The target is a protein containing the N-terminal domain of the co-chaperone DjlA. Its binding site combines a loop, which offers exposed backbone for hydrogen bonds, with neighbouring helices that carry a hydrophobic patch edged by polar and acidic side chains.

Target sequence: MSDTPSLTAQDALVALMIAVSASDENIRTSELVKISNMVNHLPVFAEYGDNLSGISSTVFDLLEQEDGLDALFGLIREALPERLYETAYALACDVAAADGNVTEGEGRMLEEIRYELKVDRLHAAAIERGARARHLTL

The starting design, an 80-residue minibinder: SRLARQMRSILDILLYGDLNAVASDFALNVAAGFLKVTRAKGGPDAPISREFQKLFDKIAVKGARLRAEAEREEARRSGQ

This is the structural model for those sequences.
Amino acid sequence: MSDTPSLTAQDALVALMIAVSASDENIRTSELVKISNMVNHLPVFAEYGDNLSGISSTVFDLLEQEDGLDALFGLIREALPERLYETAYALACDVAAADGNVTEGEGRMLEEIRYELKVDRLHAAAIERGARARHLTL
Amino acid sequence: SRLARQMRSILDILLYGDLNAVASDFALNVAAGFLKVTRAKGGPDAPISREFQKLFDKIAVKGARLRAEAEREEARRSGQ
Repeated sequence: MSDTPSLTAQDALVALMIAVSASDENIRTSELVKISNMVNHLPVFAEYGDNLSGISSTVFDLLEQEDGLDALFGLIREALPERLYETAYALACDVAAADGNVTEGEGRMLEEIRYELKVDRLHAAAIERGARARHLTL
Repeated sequence: SRLARQMRSILDILLYGDLNAVASDFALNVAAGFLKVTRAKGGPDAPISREFQKLFDKIAVKGARLRAEAEREEARRSGQ
């Protein structure tokens, strides 16, 4: 019925990362740097055609709507194979940890992602802890 | 205040895009999107603040300039 655009798996990962950075009242440049770096360097983004701007527009158009987050998760689940759900959670944790601190808003978003993507609680805790460990500074 | 922090965030994103040409379009779209969501959370009847309108106009001008620059660069490459 709807002409809502479908996402590729790579677009879905980008969309999720942008949604994490938008979950707080302040979007930080460290989070944008992290997203850009991951898209340019991680193997899951091999051959990705630099659609960051298009996906950011899609995400924010959805988040402007009252039920937009639910719609976004629907698009992500449709696009992303279940074998990559933990990958998606891991990338989300890396964005949230980018400046060394996870905000309350980002923490709530990570829990929502865990629930919506059915990530095992023990696995989620390990993934989140690992992301924090990688982002500590001297 | 909350509004002041959100406006600071938008300005920081725009500065990041100005200083990093590769990320300029991404940064602009994030700034525009965050501004739109921030305005919408005030509700459908919330008055548009003068400050948000100034930022929106600034973002629109930067967007037009970046699109014009991208079109000139694409035309140069395609014209070979």

The binder's first helix lay along the target loop around Glu25 and Ile27, while its second covered target Leu32, Leu52 and Phe60. Every structure and outcome here was predicted computationally, and none was tested by experiment. Each mutant was built on the best design so far and compared with it. Residues belong to the binder unless marked as the target's.

## Mutant 1

Arg5→Ser/Lys36→Glu scored level with the start and was not kept. Position 5, in helix 1, only grazed the target either way. In helix 2, the charge reversal removed Lys36's salt bridge to target Asp61. The binder shifted, and new hydrogen bonds from Arg2 and Gln6 to the target backbone may have offset its losses.

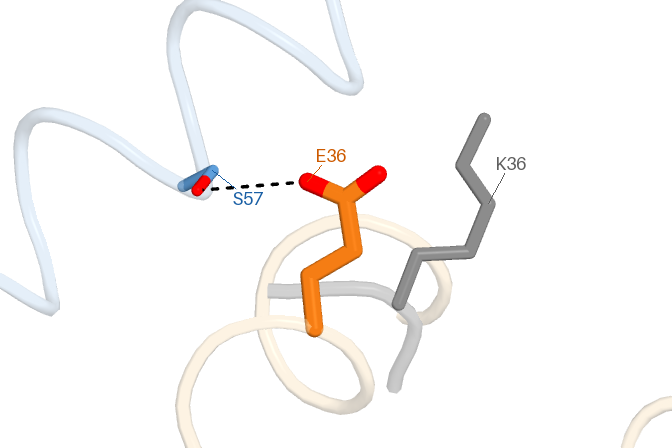
Lys36→Glu near target Ser57, with the old binder overlaid on the new pose (old side chain gray, new orange, target blue). The close-ups each come from a single predicted structure, whose polar contacts are dashed; the text counts only contacts that most of the models share.

## Mutant 2

Arg5→Leu/Tyr16→Met/Phe26→Met scored below the start. Tyr16 in helix 1 had rested on target Thr29, Leu32 and Val33, and Phe26 in helix 2 on target Ile18, Leu32, Ile35 and Leu52. Flexible methionines may replace those rings poorly, but the mutant could not be placed reliably.

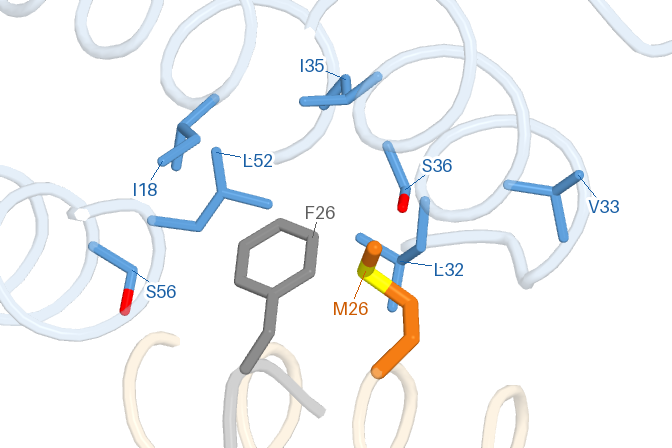
Phe26→Met on the earlier pose, among target Ile18, Leu32, Ile35 and Leu52.

## Mutant 3

Arg5→Ser/Ala23→Asp/Lys36→Glu came out ahead in the prediction and became the best design so far. Ala23, in helix 2, had no steady partner, whereas Asp23 touched target Val33 and hydrogen-bonded to target Ser36 in a shifted pose. Only this edit distinguished the design from mutant 1, suggesting that the added polar anchor made the difference.

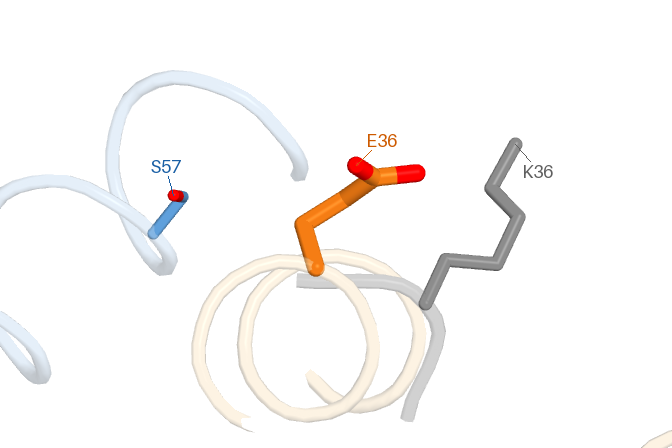
Lys36→Glu beside target Ser57, with the old binder overlaid on the new pose.

## Mutant 4

Asp45→Asn was predicted to destabilize the complex. This loop residue had made no lasting target contact, and the mutant's placement was uncertain, so contacts do not explain the loss.

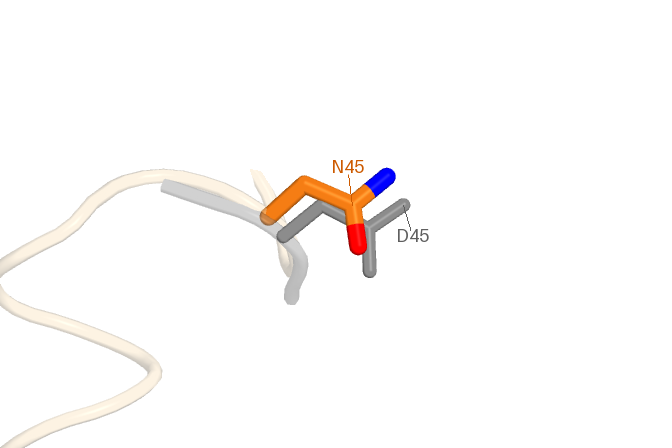
Asp45→Asn, with no target residue close enough to show.

## Mutant 5

For Arg2→Asn/Ser9→Glu/Ile13→Trp, all in helix 1, predicted affinity was lower. Arg2 and Ser9 had brushed target Glu25, while Ile13 lay against target Arg28 and Thr29. No dependable pose emerged. Extra negative charge near the acidic loop and tryptophan's bulk are both plausible causes.

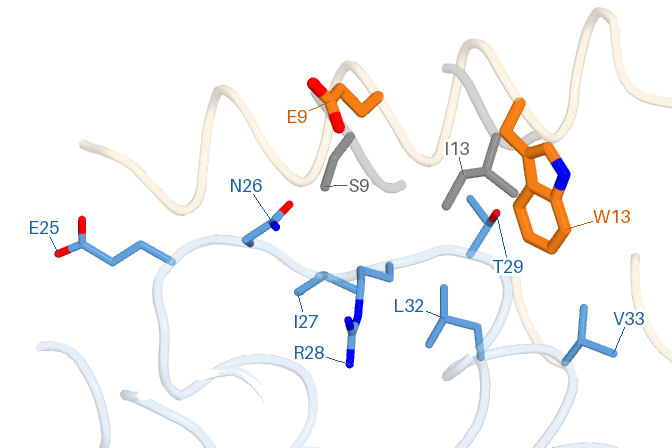
Ile13→Trp and Ser9→Glu along target Glu25 to Thr29.

## Mutant 6

Asp23→Ser/Phe26→Val scored far below the best design so far, with no clear binding geometry. Asp23 had bonded to target Ser36, and Phe26 had nestled against target Ile35, Ser36 and Leu52. The shorter replacements probably fell short of these partners, though their effects cannot be separated.

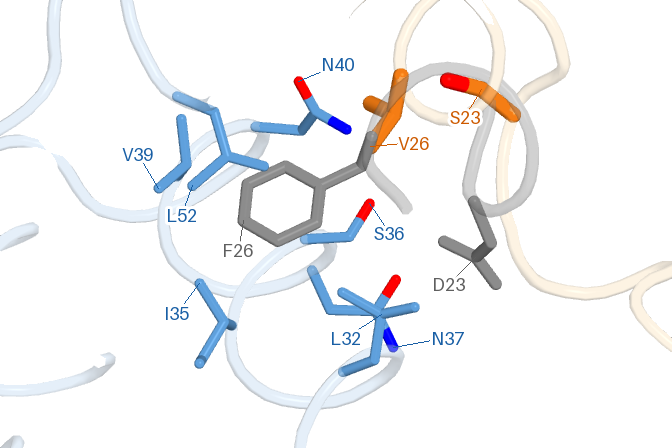
Phe26→Val and Asp23→Ser near target Ile35, Ser36 and Leu52.

## Mutant 7

Asn29→Gln left the prediction essentially unchanged and was set aside. Both amides leaned on target Leu52 from helix 2, so the extra methylene apparently added little.

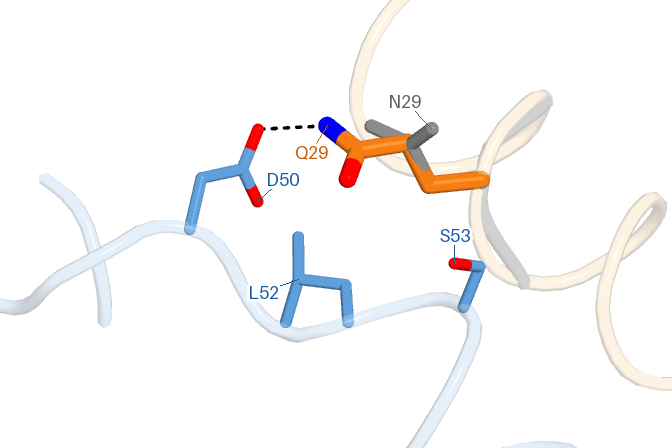
Asn29→Gln beside target Asp50, Leu52 and Ser53.

## Mutant 8

The predicted effect of Ile10→Val was neutral, and the mutant was not adopted. The smaller helix 1 side chain still reached target Ile27 and Leu32, although Val30's backbone lost a hydrogen bond to target Ser56.

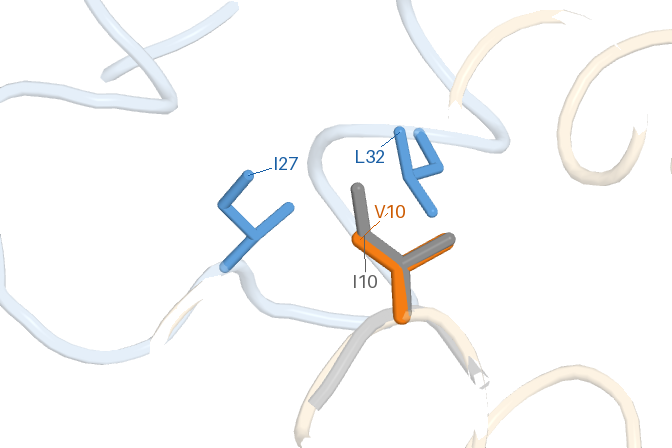
Ile10→Val against target Ile27 and Leu32.

## Mutant 9

Asn20→Ser/Ala32→Lys/Phe52→Met scored about even and was not carried forward. Positions 20, in a loop, and 52, in helix 3, stayed off the interface, and position 32 in helix 2 only skimmed target Ser53. That marginal involvement may explain the tolerance.

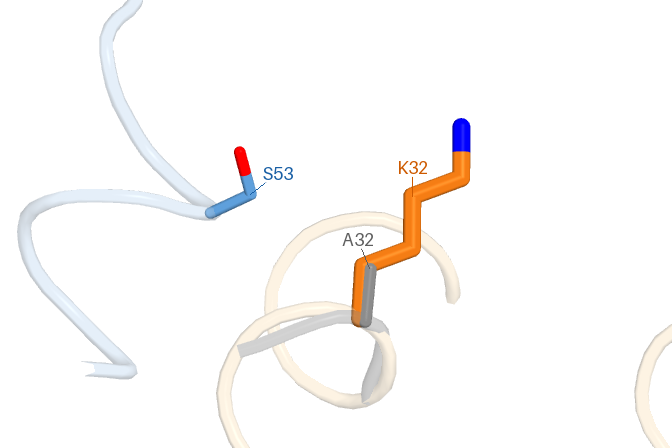
Ala32→Lys near target Ser53.

## Mutant 10

Asn29→Tyr/Val37→Asn came out behind in the prediction and lacked a trustworthy pose. Along helix 2, Asn29 had touched target Leu52, and Val37 had covered target Ser57, Phe60 and Asp61. Tyrosine may have crowded its site, or polar asparagine may have suited the target's aromatic ring poorly.

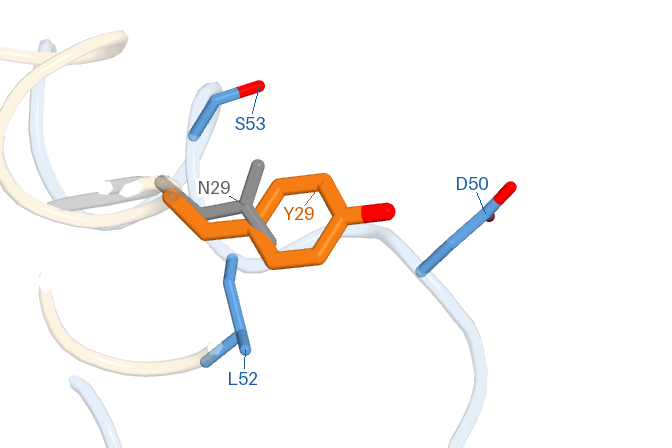
Asn29→Tyr beside target Asp50, Leu52 and Ser53.

## Mutant 11

Asp23→Trp/Phe26→Val/Glu36→Asn had a negative predicted effect, and its placement was unresolved. Glu36 had hardly met the target, so likelier causes were replacing Asp23, the hydrogen-bond partner of target Ser36, or removing the ring beside target Ile35 and Leu52.

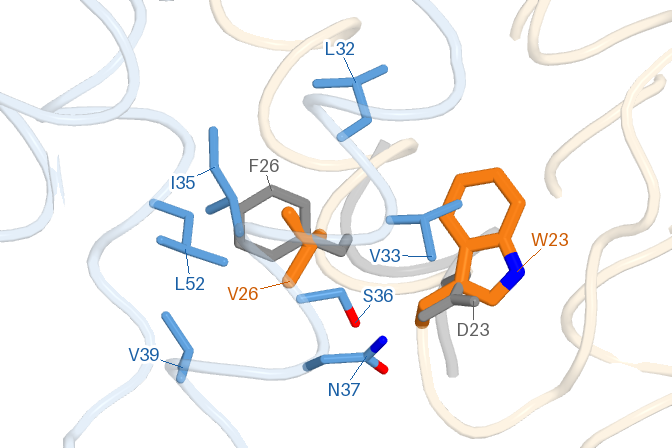
Phe26→Val and Asp23→Trp near target Val33, Ile35, Ser36 and Leu52.

## Mutant 12

With Phe34→Ile, predicted affinity was much higher, and the edit was kept. Phe34, in helix 2, had contacted target Ile27 and Phe60; isoleucine retained only the latter. Meanwhile Gln6 reached target Phe60, and Ile13 replaced Ile10 against target Ile27. The compact, branched side chain may have let helix 1 settle more favorably.

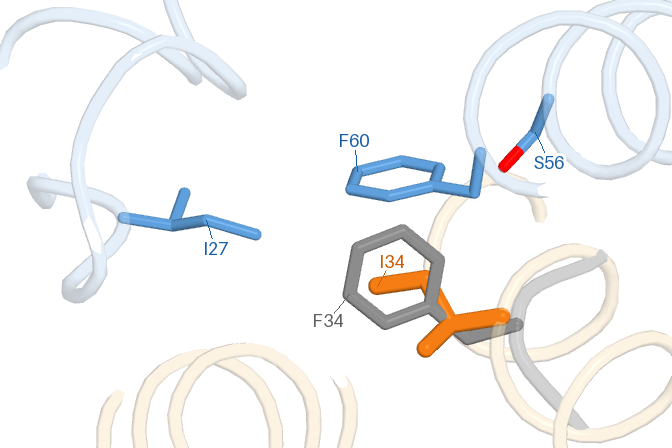
Phe34→Ile among target Ile27, Ser56 and Phe60.

## Mutant 13

Gly42→Asn made no appreciable difference to the prediction and was dropped. Neither residue engaged the target from this helix 2 position. Ile13 lost its contact with target Ile27, and Glu36 with target Ser57, at no evident cost.

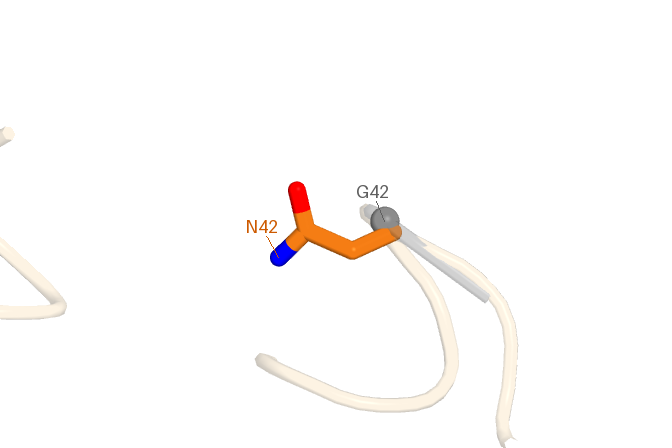
Gly42→Asn, with no target residue within drawing distance.

## Mutant 14

Gln6→Leu/Phe26→Gln was predicted to destabilize the complex greatly. In helix 1, Leu6 still lay against the target loop but lost Gln6's hydrogen bonds to the backbone of target Ala22, Asp24 and Glu25. Gln26 kept target Ser36 and Leu52 but lost Ile35. Either swap could have hurt, since one put hydrocarbon against polar backbone and the other put an amide in a greasy patch.

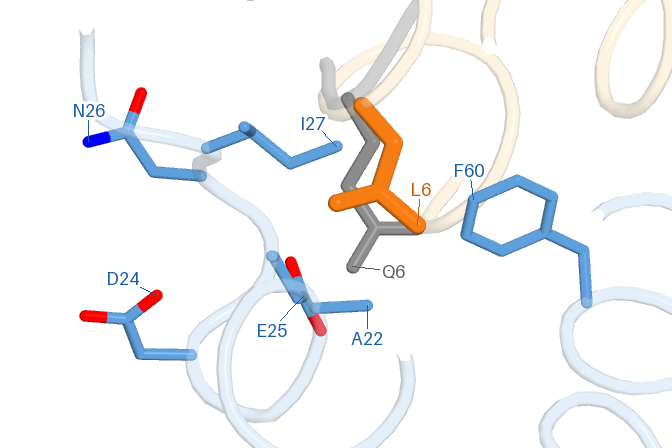
Gln6→Leu beside target Ala22, Asp24, Glu25, Ile27 and Phe60.

## Mutant 15

Ile34→Met/Phe52→Met scored below the best design so far. Met34 still touched target Phe60, but the Gln6 and Ile13 contacts gained with Ile34 disappeared. Position 52 remained outside the interface and had accepted methionine in mutant 9, making position 34 the likelier cause.

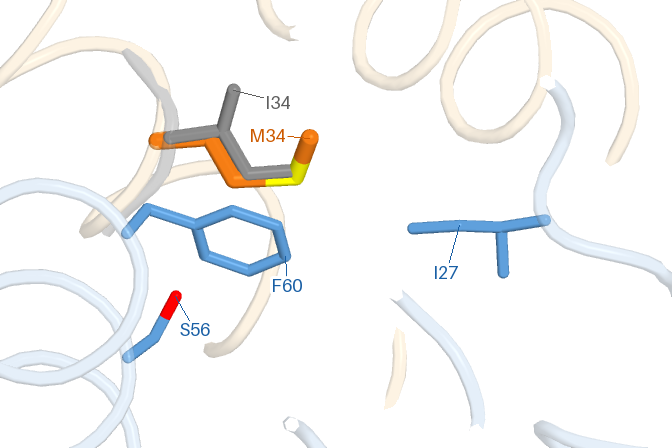
Ile34→Met among target Ile27, Ser56 and Phe60.

## Mutant 16

Ser9→Met/Gly33→Gln/Ile34→Phe came out far behind in the prediction, without a reliable pose. It undid the favorable edit at position 34 and replaced Ser9, which had hydrogen-bonded to the backbone of target Ile27. Glutamine may also have crowded the spot where Gly33, in helix 2, approached target Ser56 and Ser57.

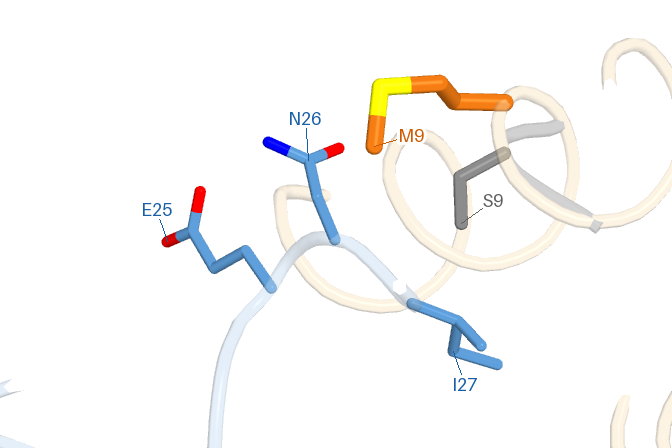
Ser9→Met on the earlier pose, beside target Glu25, Asn26 and Ile27.

## Mutant 17

Ile10→Val/Ile59→Ala scored above the best design so far, and both edits were kept. Val10 touched target Ile27 as well as Leu32, while Ile13 let go of the former. Phe26 gained target Leu32, and Val30 gained target Phe60. Position 59, in helix 3, had no steady target contact, so any effect was presumably indirect. Valine alone had been neutral before Ile34 arrived, and neither edit can take sole credit.

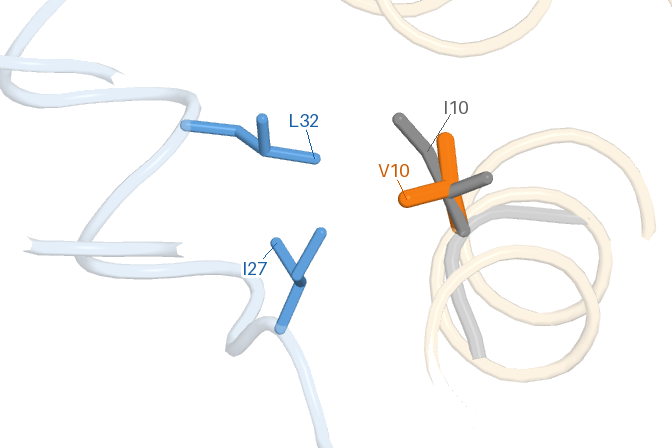
Ile10→Val next to target Ile27 and Leu32.

## What the target wants

Mutant 17 was the best overall, scoring far above the start with a confidently predicted interface. It carried Arg5→Ser/Ile10→Val/Ala23→Asp/Phe34→Ile/Lys36→Glu/Ile59→Ala.

Final sequence: SRLASQMRSVLDILLYGDLNAVDSDFALNVAAGILEVTRAKGGPDAPISREFQKLFDKAAVKGARLRAEAEREEARRSGQ

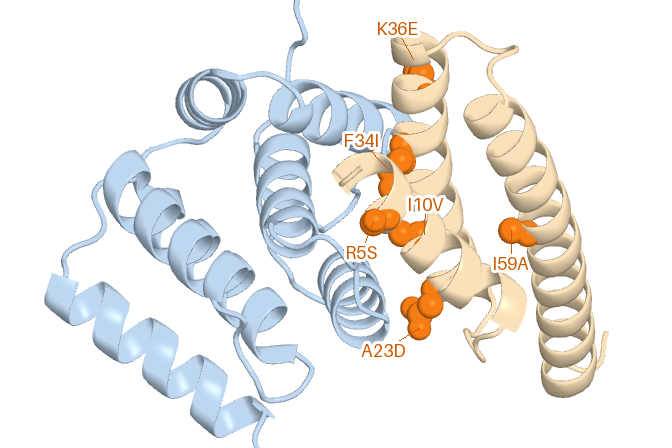
The final complex, with the target pale blue, the binder pale orange and side chains that differ from the start as orange spheres.

On helix 1, the predictions favor hydrogen-bonding side chains facing the target backbone from Ala22 to Ile27, supplied here by Arg2, Gln6 and Ser9. Beside them, the modest aliphatic residues Val10 and Ile13 cover the target from Ile27 to Leu32.

On helix 2, they favor aspartate at 23 to bond with target Ser36, phenylalanine at 26 against target Leu32, Ile35 and Leu52, and compact hydrophobic residues at 30, 34 and 37 around target Phe60. The evidence is cleanest for Asp23 and for isoleucine over phenylalanine at 34.

The predictions argue against smaller or polar residues at 26, hydrophobic replacements at 6 and 9, methionine at 34, a polar residue at 37, and added bulk at 13, 23 or 33, though these warnings all come from combined edits. They also favor keeping Asp45, even though it made no steady contact with the target.